Client: My target is a response regulator from Methanoregula: MEDSMISALVVDPDPAMGSYISDICEKTGSFKVHTAESGEAALVWLFTNDVDVIVSGSRMPEMTGVELLRSLREQNLQIPFIFFTEEDSSALKNEAYINDAYGFITRRGTEKKPFLDLMRLMYWAAGYNDRMD

My starting antibody Fv is: VH: EVQLQESGPSLVKPSQTLSLTCSVTGDSIFPPAWSWIRKFPGNKLEYMGYIAFDGTTDYHPSLKSRISITRDTSKNQHYLQLSSVTTEDTATYYCANANGYYWGEGTLVTVSA VL: DIVLTQSPATLSVTPGDSVSLSCRASQSVDSSLHWYQQKSHESPRLLIKYASTRLSGIPSRFSGSGSGTDFTLSINSVETEDFGMYFCQQSSSDTFTFGGGTKLEIK

Modelled complex:
């Protein structure tokens, strides 16, 4: 079966943001998106489902985005993991990258460029490489 | 699986720029962040900085005015440039991925007149 | 910068002994403290991340403990391949730093 659709899991505690990211991505015709409202819900869903890429907020109740990432890597799940967050700190970025985050994108409200950068990075992470430079 | 190898000159004169290449073989450049670490005589290790897949860099503040880390993803290579070197930059230089799992063999660079 | 102080600087032991290596941070690093081994003429090798999580392939005789400012790497029944340098490294701050190392050597 040949399928060019990229499967993504979007984790954000704000369901409106999760839906917004999902809608923008799916409008391209290239992505199929599942949303989760917490790190724990994401882990439960990933127990029986595969995705090509994970997009996560950093600040979430109970389990932060970094804690979610660390949990996945401790289980040897090397799914590309991209932070998409309003939080912008060197310490957070450093911690993301030492845990094999694929990327870290800071968004500011509804500015368009971060969402375009996100989709480009998701596309790249799913194996459509060689054009990232 | 992933192998890293440092290359470049082993002897550099004071005031010159030290230039090293890290070549990555095995898989593609994933995980996306690659770092440089050096070990001084006397077993002191110093983290120098990294470059992420998206080109983001972060450098140790003491080196920030003299260091540049760049990459060429088509060649699976990362580069270190350290300008205005002195004898105090004599060290074994390692490239590694940022998670610390894969290290190069290290290359000794001596800075001497 | 966060200073990591390792003690002792040198630890001389006989294979079969159990040992503990100390790393003390100048300020809290929570659990963001990692341990590396470096044998003579080899590259560093990550053993323990986040104070206590042993990496795959690392023998179970290695264990880590601690949080905040005081950390310990324990080796239960030292084997001949364990001799070398041990470094702690923190990732809590904007600037990663290493400890000065402990040399584990044969008595």
């Amino acid at each position: 079966m040949e399928d060019s659709m990229i499967s993504a899991l979007v984790v954000d505690p704000d369901p409106a943001m999760g839906s917004y990211i999902s809608d923008i991505c799916e409008k391209t015709g290239s992505f199929k998106v599942h949303t989760a409202e917490s790190g724990e819900a994401a882990l439960v869903w990933l127990f029986t489902n595969d995705v090509d890429v994970i997009v996560s907020g950093s600040r979430m109740p109970e389990m932060t985005g970094v804690e979610l990432l660390r949990s996945l890597r401790e289980q040897n799940l090397q799914i590309p993991f991209i932070f998409f967050t309003e939080e912008d700190s060197s310490a957070l970025k450093n911690e993301a990258y030492i845990n094999d985050a694929y990327g870290f994108i800071t968004r500011r409200g509804t500015e368009k460029k971060p969402f375009l950068d996100l989709m480009r990075l998701m596309y790249w992470a799913a194996g459509y490489n060689d054009r990232m430079d | 699986e992933v192998q890293l190898q440092e290359s470049g000159p082993s002897l550099v004169k004071p005031s010159q720029t030290l230039s090293l290449t890290c070549s990555v073989t095995g898989d593609s450049i994933f995980p996306p962040a690659w770092s440089w670490i050096r070990k001084f005589p006397g077993n002191k290790l110093e983290y120098m900085g990294y470059i992420a897949f998206d080109g983001t860099t972060d450098y140790h503040p003491s080196l920030k005015s003299r260091i540049s880390i760049t990459r060429d993803t088509s060649k699976n290579q990362h580069y270190l440039q350290l300008s205005s070197v002195t004898t105090e930059d004599t060290a074994t230089y390692y490239c590694a991925n940022a998670n610390g799992y894969y290290w190069g063999e290290g290359t000794l660079v001596t800075v001497s007149a | 910068d966060i200073v990591l102080t390792q003690s002792p600087a040198t630890l001389s032991v006989t294979p079969g002994d159990s040992v503990s290596l100390s790393c003390r941070a100048s300020q809290s690093v929570d659990s963001s403290l990692h341990w590396y081994q470096q044998k003579s003429h080899e590259s560093p090798r990550l053993l323990i991340k986040y104070a206590s999580t042993r990496l795959s392939g690392i023998p179970s005789r290695f264990s880590g403990s601690g949080s905040g400012t005081d950390f310990t790497l324990s080796i239960n029944s030292v084997e001949t391949e364990d001799f070398g340098m041990y470094f702690c490294q923190q990732s809590s701050s904007d600037t990663f730093t290493f400890g000065g190392g402990t040399k584990l050597e044969i008595k």

Where do they meet?

Consultant: Mainly along a target helix carrying N94, Y97 and I98, and the following loop with D100 and Y102. H: and L: mark the antibody's heavy and light chains, target residues have no prefix, and numbering is sequential along each chain. H:Y50 and L:F96 lie against the helix, while H:F30, H:F53 and H:N99 meet the loop. All structures and binding changes here are computed, with no measurement to confirm them.

Client: How does a candidate with H:P32F and L:F96N fare?

Consultant: It is a large predicted loss. H:P32 has no stable contact, but L:F96 rests against N94 and I98, where asparagine would offer less nonpolar surface. The candidate has no reliable pose, so that explanation is tentative.

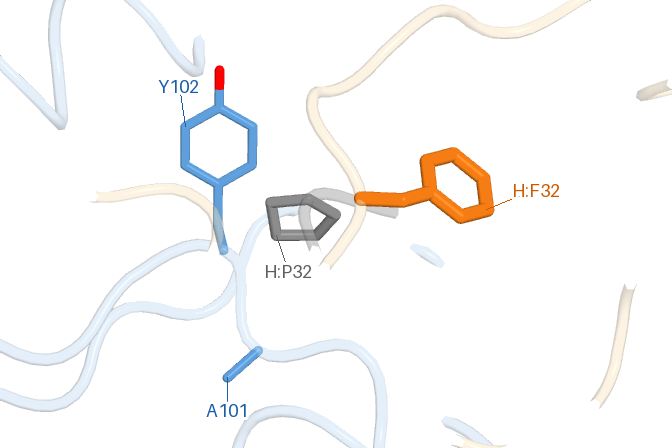
H:P32F overlaid on the earlier pose near A101 and Y102, with the old side chain gray, the new orange and target residues blue. Each close-up shows one of several predicted models, with close polar atoms joined by dashes; the description keeps to bonds found in a majority of the models.

Client: What about H:F30L with H:Y50W?

Consultant: That pair underperforms badly in silico. In the incumbent, the best design so far, H:F30 touches Y102, while H:Y50 hydrogen-bonds to N94 and lies against Y97. Tryptophan adds bulk and lacks the hydroxyl, which may matter, but the new contacts are uncertain.

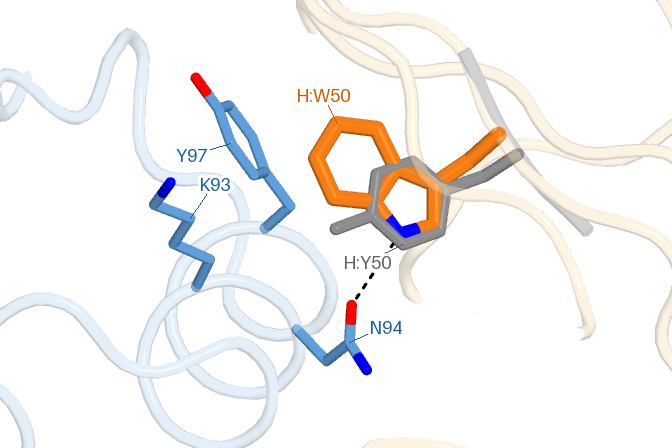
H:Y50W beside K93, N94 and Y97.

Client: And H:P31N, H:D54M and H:T56M?

Consultant: They give a poorer predicted binder. H:P31 has no lasting contact, H:D54 grazes Y97 and F104, and H:T56 grazes Y97. With no dependable new pose, those faint contacts leave the loss unexplained.

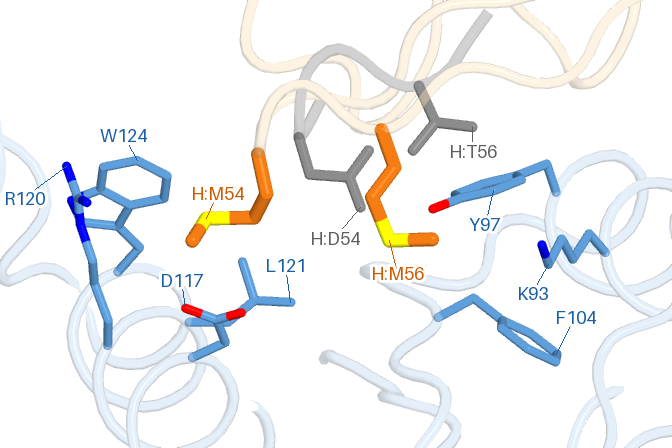
H:D54M and H:T56M near Y97, F104 and L121.

Client: What happens with H:Y50N, H:A52P and L:S32D?

Consultant: Predicted binding falls sharply. H:Y50 and H:A52 both sit against Y97, and L:S32 brushes E95. Losing the ring or placing an acid near E95 could hurt, though the candidate cannot be placed reliably.

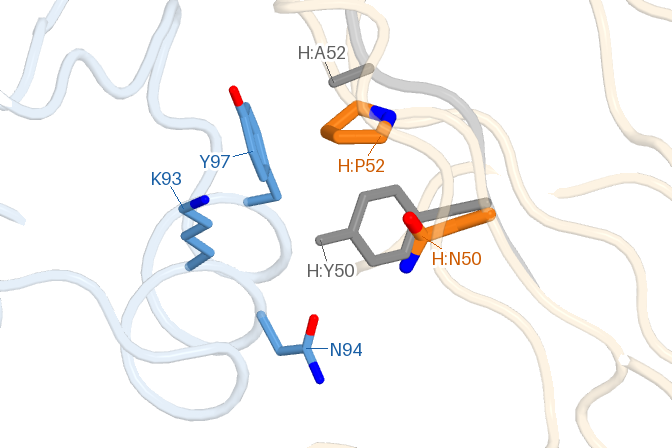
H:Y50N and H:A52P overlaid on the earlier pose near K93, N94 and Y97.

Client: How about H:F53Y, L:S32H and L:Y50E?

Consultant: This is a much poorer predicted binder, with no trustworthy pose. H:F53 nestles among Y102, L121 and W124, and L:S32 is close to E95. L:Y50 hydrogen-bonds to E95 and N99, so glutamate there might repel E95.

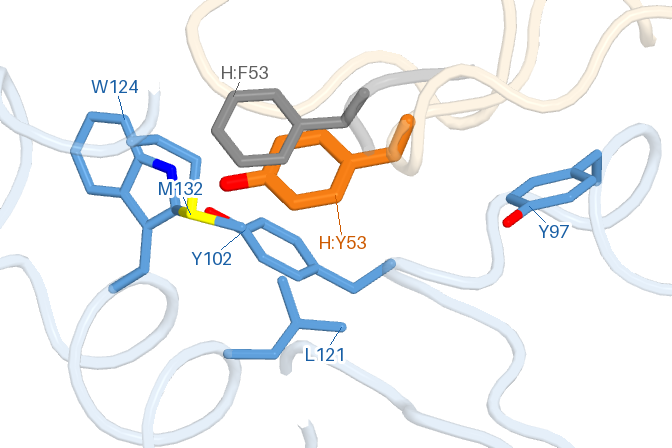
H:F53Y overlaid on the earlier pose near Y102, L121 and W124.

Client: And H:Y50H, H:F53M and L:S92P?

Consultant: They bring a large predicted loss. The mutations change the aromatic side chains facing N94, Y97 and Y102, and put proline where serine skims A91. Disturbed packing is plausible, but the new arrangement is unresolved.

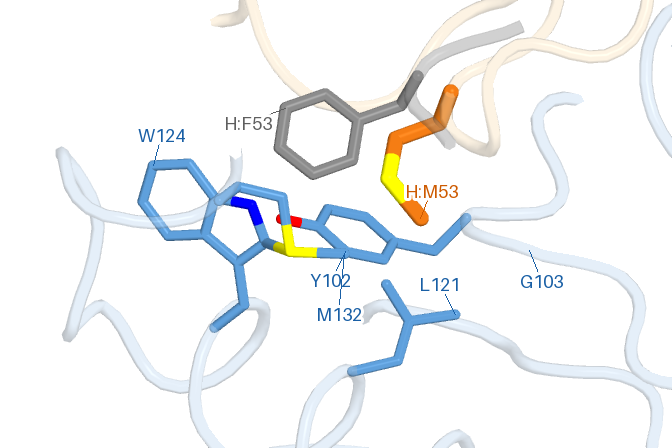
H:F53M overlaid on the earlier pose near Y102, L121 and W124.

Client: What do H:F53Y, H:D54Y and H:A98L do?

Consultant: The candidate underperforms heavily in silico. Every replacement is larger, including at H:A98, which already meets I98. Crowding is a reasonable guess, with no credible pose to support it.

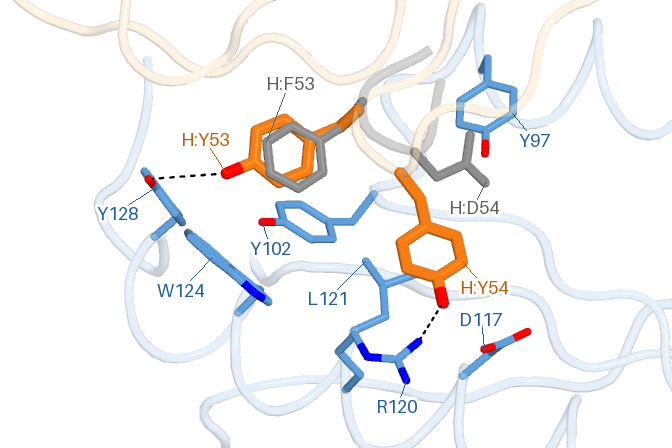
H:F53Y and H:D54Y near Y97, Y102, L121 and W124.

Client: What about H:F30W with H:F53P?

Consultant: That is a large predicted gain, and the candidate becomes the incumbent. H:W30 keeps Y102 and extends to P80 and D100. H:P53 also keeps Y102, trading L121 and W124 for Y97, while H:N99 loses I98. The broad indole and compact proline may fit around Y102 better, though their contributions cannot be separated.

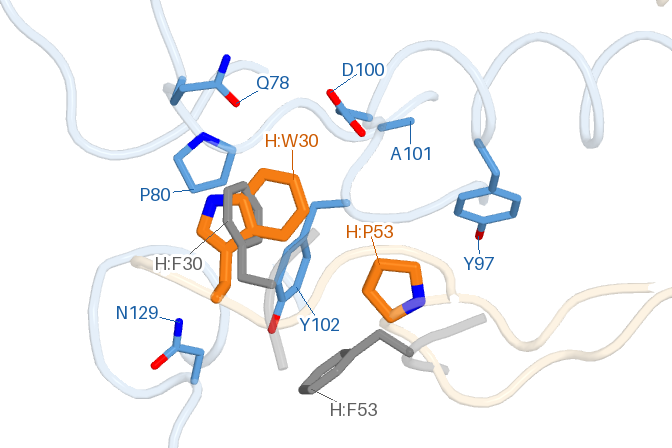
H:F30W and H:F53P with P80, Y97, D100 and Y102.

Client: On that background, how do H:S28G, H:T56N and L:S91T fare?

Consultant: They outperform the incumbent in silico and carry forward. Where threonine only grazes Y97, H:N56 lies against it and hydrogen-bonds to both Y97 and the F104 backbone, as a longer amide side chain can. Neighboring H:D54 gains contacts with Y97 and G103 and also bonds to that backbone. L:T91, with its added methyl, settles against I98, while H:G28 just reaches M132.

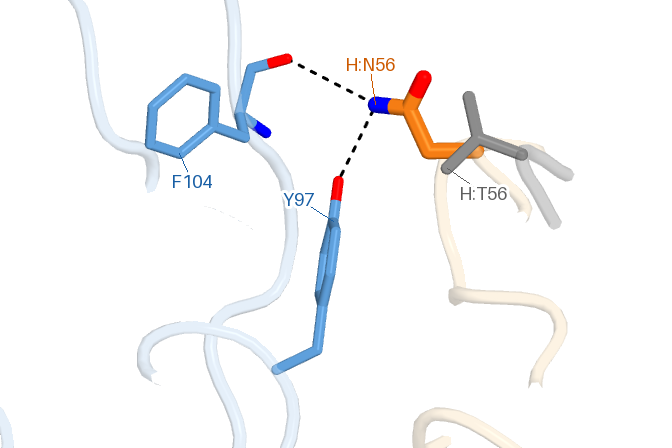
H:T56N with Y97 and F104.

Client: And H:P31R, H:A52G and H:N99S?

Consultant: The result is a predicted loss. H:R31 meets Y102 instead of proline's partner Y128, H:W30 loses Y102, and H:G52 scarcely reaches Y97. H:S99 gives up asparagine's hydrogen bond and packing with D100, perhaps because serine is too short.

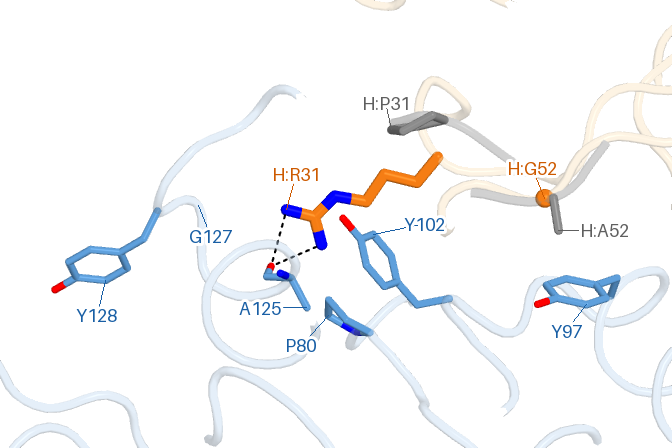
H:P31R and H:A52G near Y97, Y102 and Y128.

Client: What if H:P31R comes with H:P32L and L:S92G?

Consultant: That makes a better predicted binder, the new incumbent. H:R31 lies against Y102 and hydrogen-bonds to the A125 backbone, a reach that suits arginine. H:L32 turns a glancing contact with D100 into packing. L:G92 drops a faint touch on A91, and H:N56 loses its F104 bond. This suggests that H:P31R alone does not explain the previous loss.

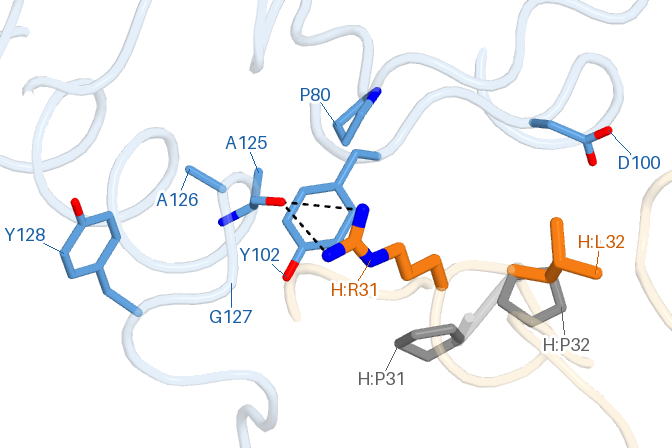
H:P31R and H:P32L near D100, Y102 and A125.

Client: How about H:Y50N, L:D94F and L:F96Y?

Consultant: They underperform in silico. H:N50 still hydrogen-bonds to N94 but lacks tyrosine's packing against N94 and Y97, and L:F94 abandons S90 and A91. The pose shifts, and H:P53 loses Y102. A new bond from L:Y96 to N94, and H:W30 reaching L121 and W124, apparently fail to compensate.

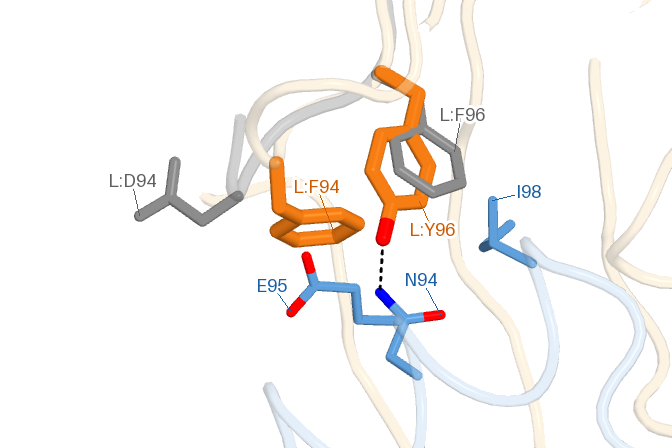
L:F96Y and L:D94F near N94, E95 and I98, with the old binder overlaid on the new pose.

Client: What comes of H:A52G, H:D58Y and L:F96I?

Consultant: A predicted gain, so all are kept. The mutated positions actually lose contact: H:G52 eases off Y97, H:Y58 forfeits aspartate's bond to N94, and L:I96 keeps N94 but releases I98, which H:A98 also loses. Elsewhere, H:R31 gains P80, H:A33 gains Y97, and H:Y50 bonds to the K93 backbone. The smaller residues may let their neighbors settle closer.

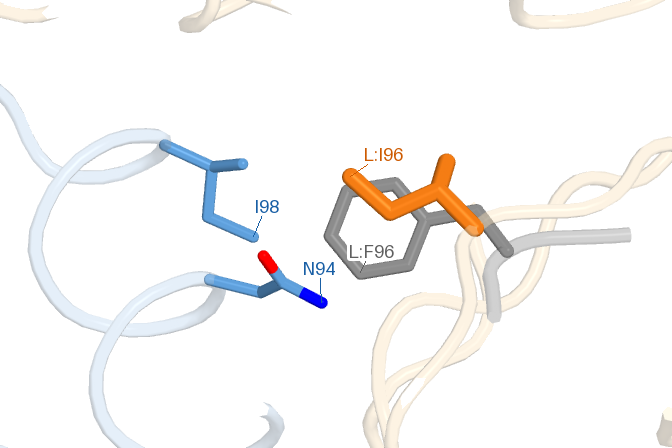
L:F96I with N94 and I98.

Client: And H:L32M with L:Y50Q?

Consultant: Predicted binding is about level, so the incumbent stays. H:M32 loses D100, L:Q50 keeps R70 without tyrosine's bonds to E95 and N99, and L:K49 loses its bond to the I98 backbone. New backbone bonds from H:D54 to Y102 and L:S93 to N94, plus L:I96 meeting I98, may offset this.

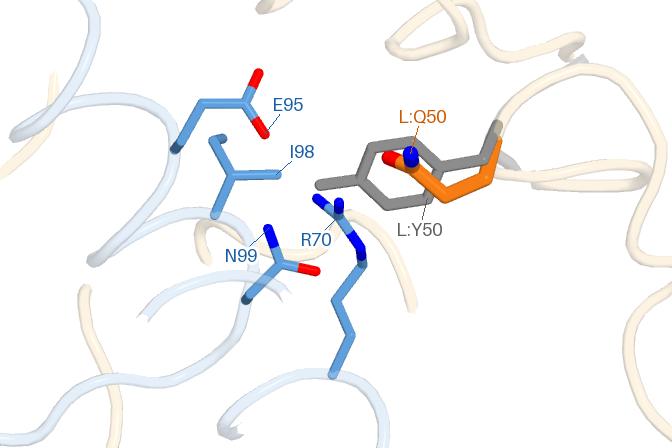
L:Y50Q with R70, E95, I98 and N99.

Client: What about H:P53T with H:N99G?

Consultant: It roughly ties in silico and is not kept. H:T53 loses Y97 but stays against Y102 and hydrogen-bonds to its backbone. H:G99 gives up D100, and the bond from L:K49 to I98 goes too. These changes may cancel.

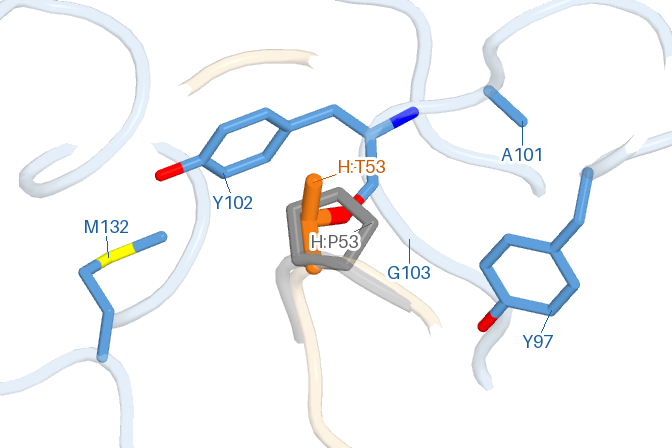
H:P53T near Y97, Y102 and G103.

Client: Which design is best overall?

Consultant: The incumbent with H:S28G, H:F30W, H:P31R, H:P32L, H:A52G, H:F53P, H:T56N, H:D58Y, L:S91T, L:S92G and L:F96I. It is a far better predicted binder than the start, with a confidently modelled interface.

Its sequence is: VH: EVQLQESGPSLVKPSQTLSLTCSVTGDGIWRLAWSWIRKFPGNKLEYMGYIGPDGNTYYHPSLKSRISITRDTSKNQHYLQLSSVTTEDTATYYCANANGYYWGEGTLVTVSA VL: DIVLTQSPATLSVTPGDSVSLSCRASQSVDSSLHWYQQKSHESPRLLIKYASTRLSGIPSRFSGSGSGTDFTLSINSVETEDFGMYFCQQTGSDTITFGGGTKLEIK

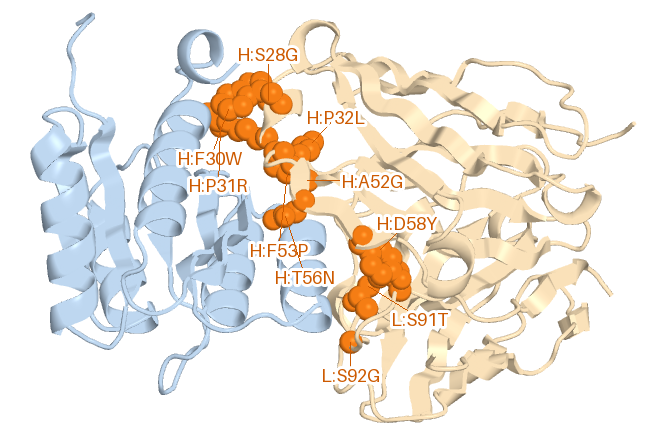
The final complex, with the target pale blue, the binder pale orange and side chains differing from the start as orange spheres.

Client: So what does this target want from a binder?

Consultant: The predictions favor packing around Y97 and Y102, edged with hydrogen bonds. That means a broad ring at H:W30, a long side chain at H:R31 and compact residues at H:A33 and H:P53, with H:L32 against D100. Polar H:D54 and H:N56 both bond to Y97 and the F104 backbone in the final model.

Along the helix, they favor H:Y50, which combines ring packing with hydrogen bonding, supported by L:T91 at E95 and I98, L:D94 at S90 and A91, and nonpolar L:I96 at N94. L:Y50 and H:N99 add polar contacts, though each is replaced in a candidate that ties.

They argue against replacing H:Y50, since every candidate doing so underperforms, and more tentatively against bulky residues at H:D54 or polar ones at L:I96. Because the mutations always come in groups, these preferences apply most securely to the combinations.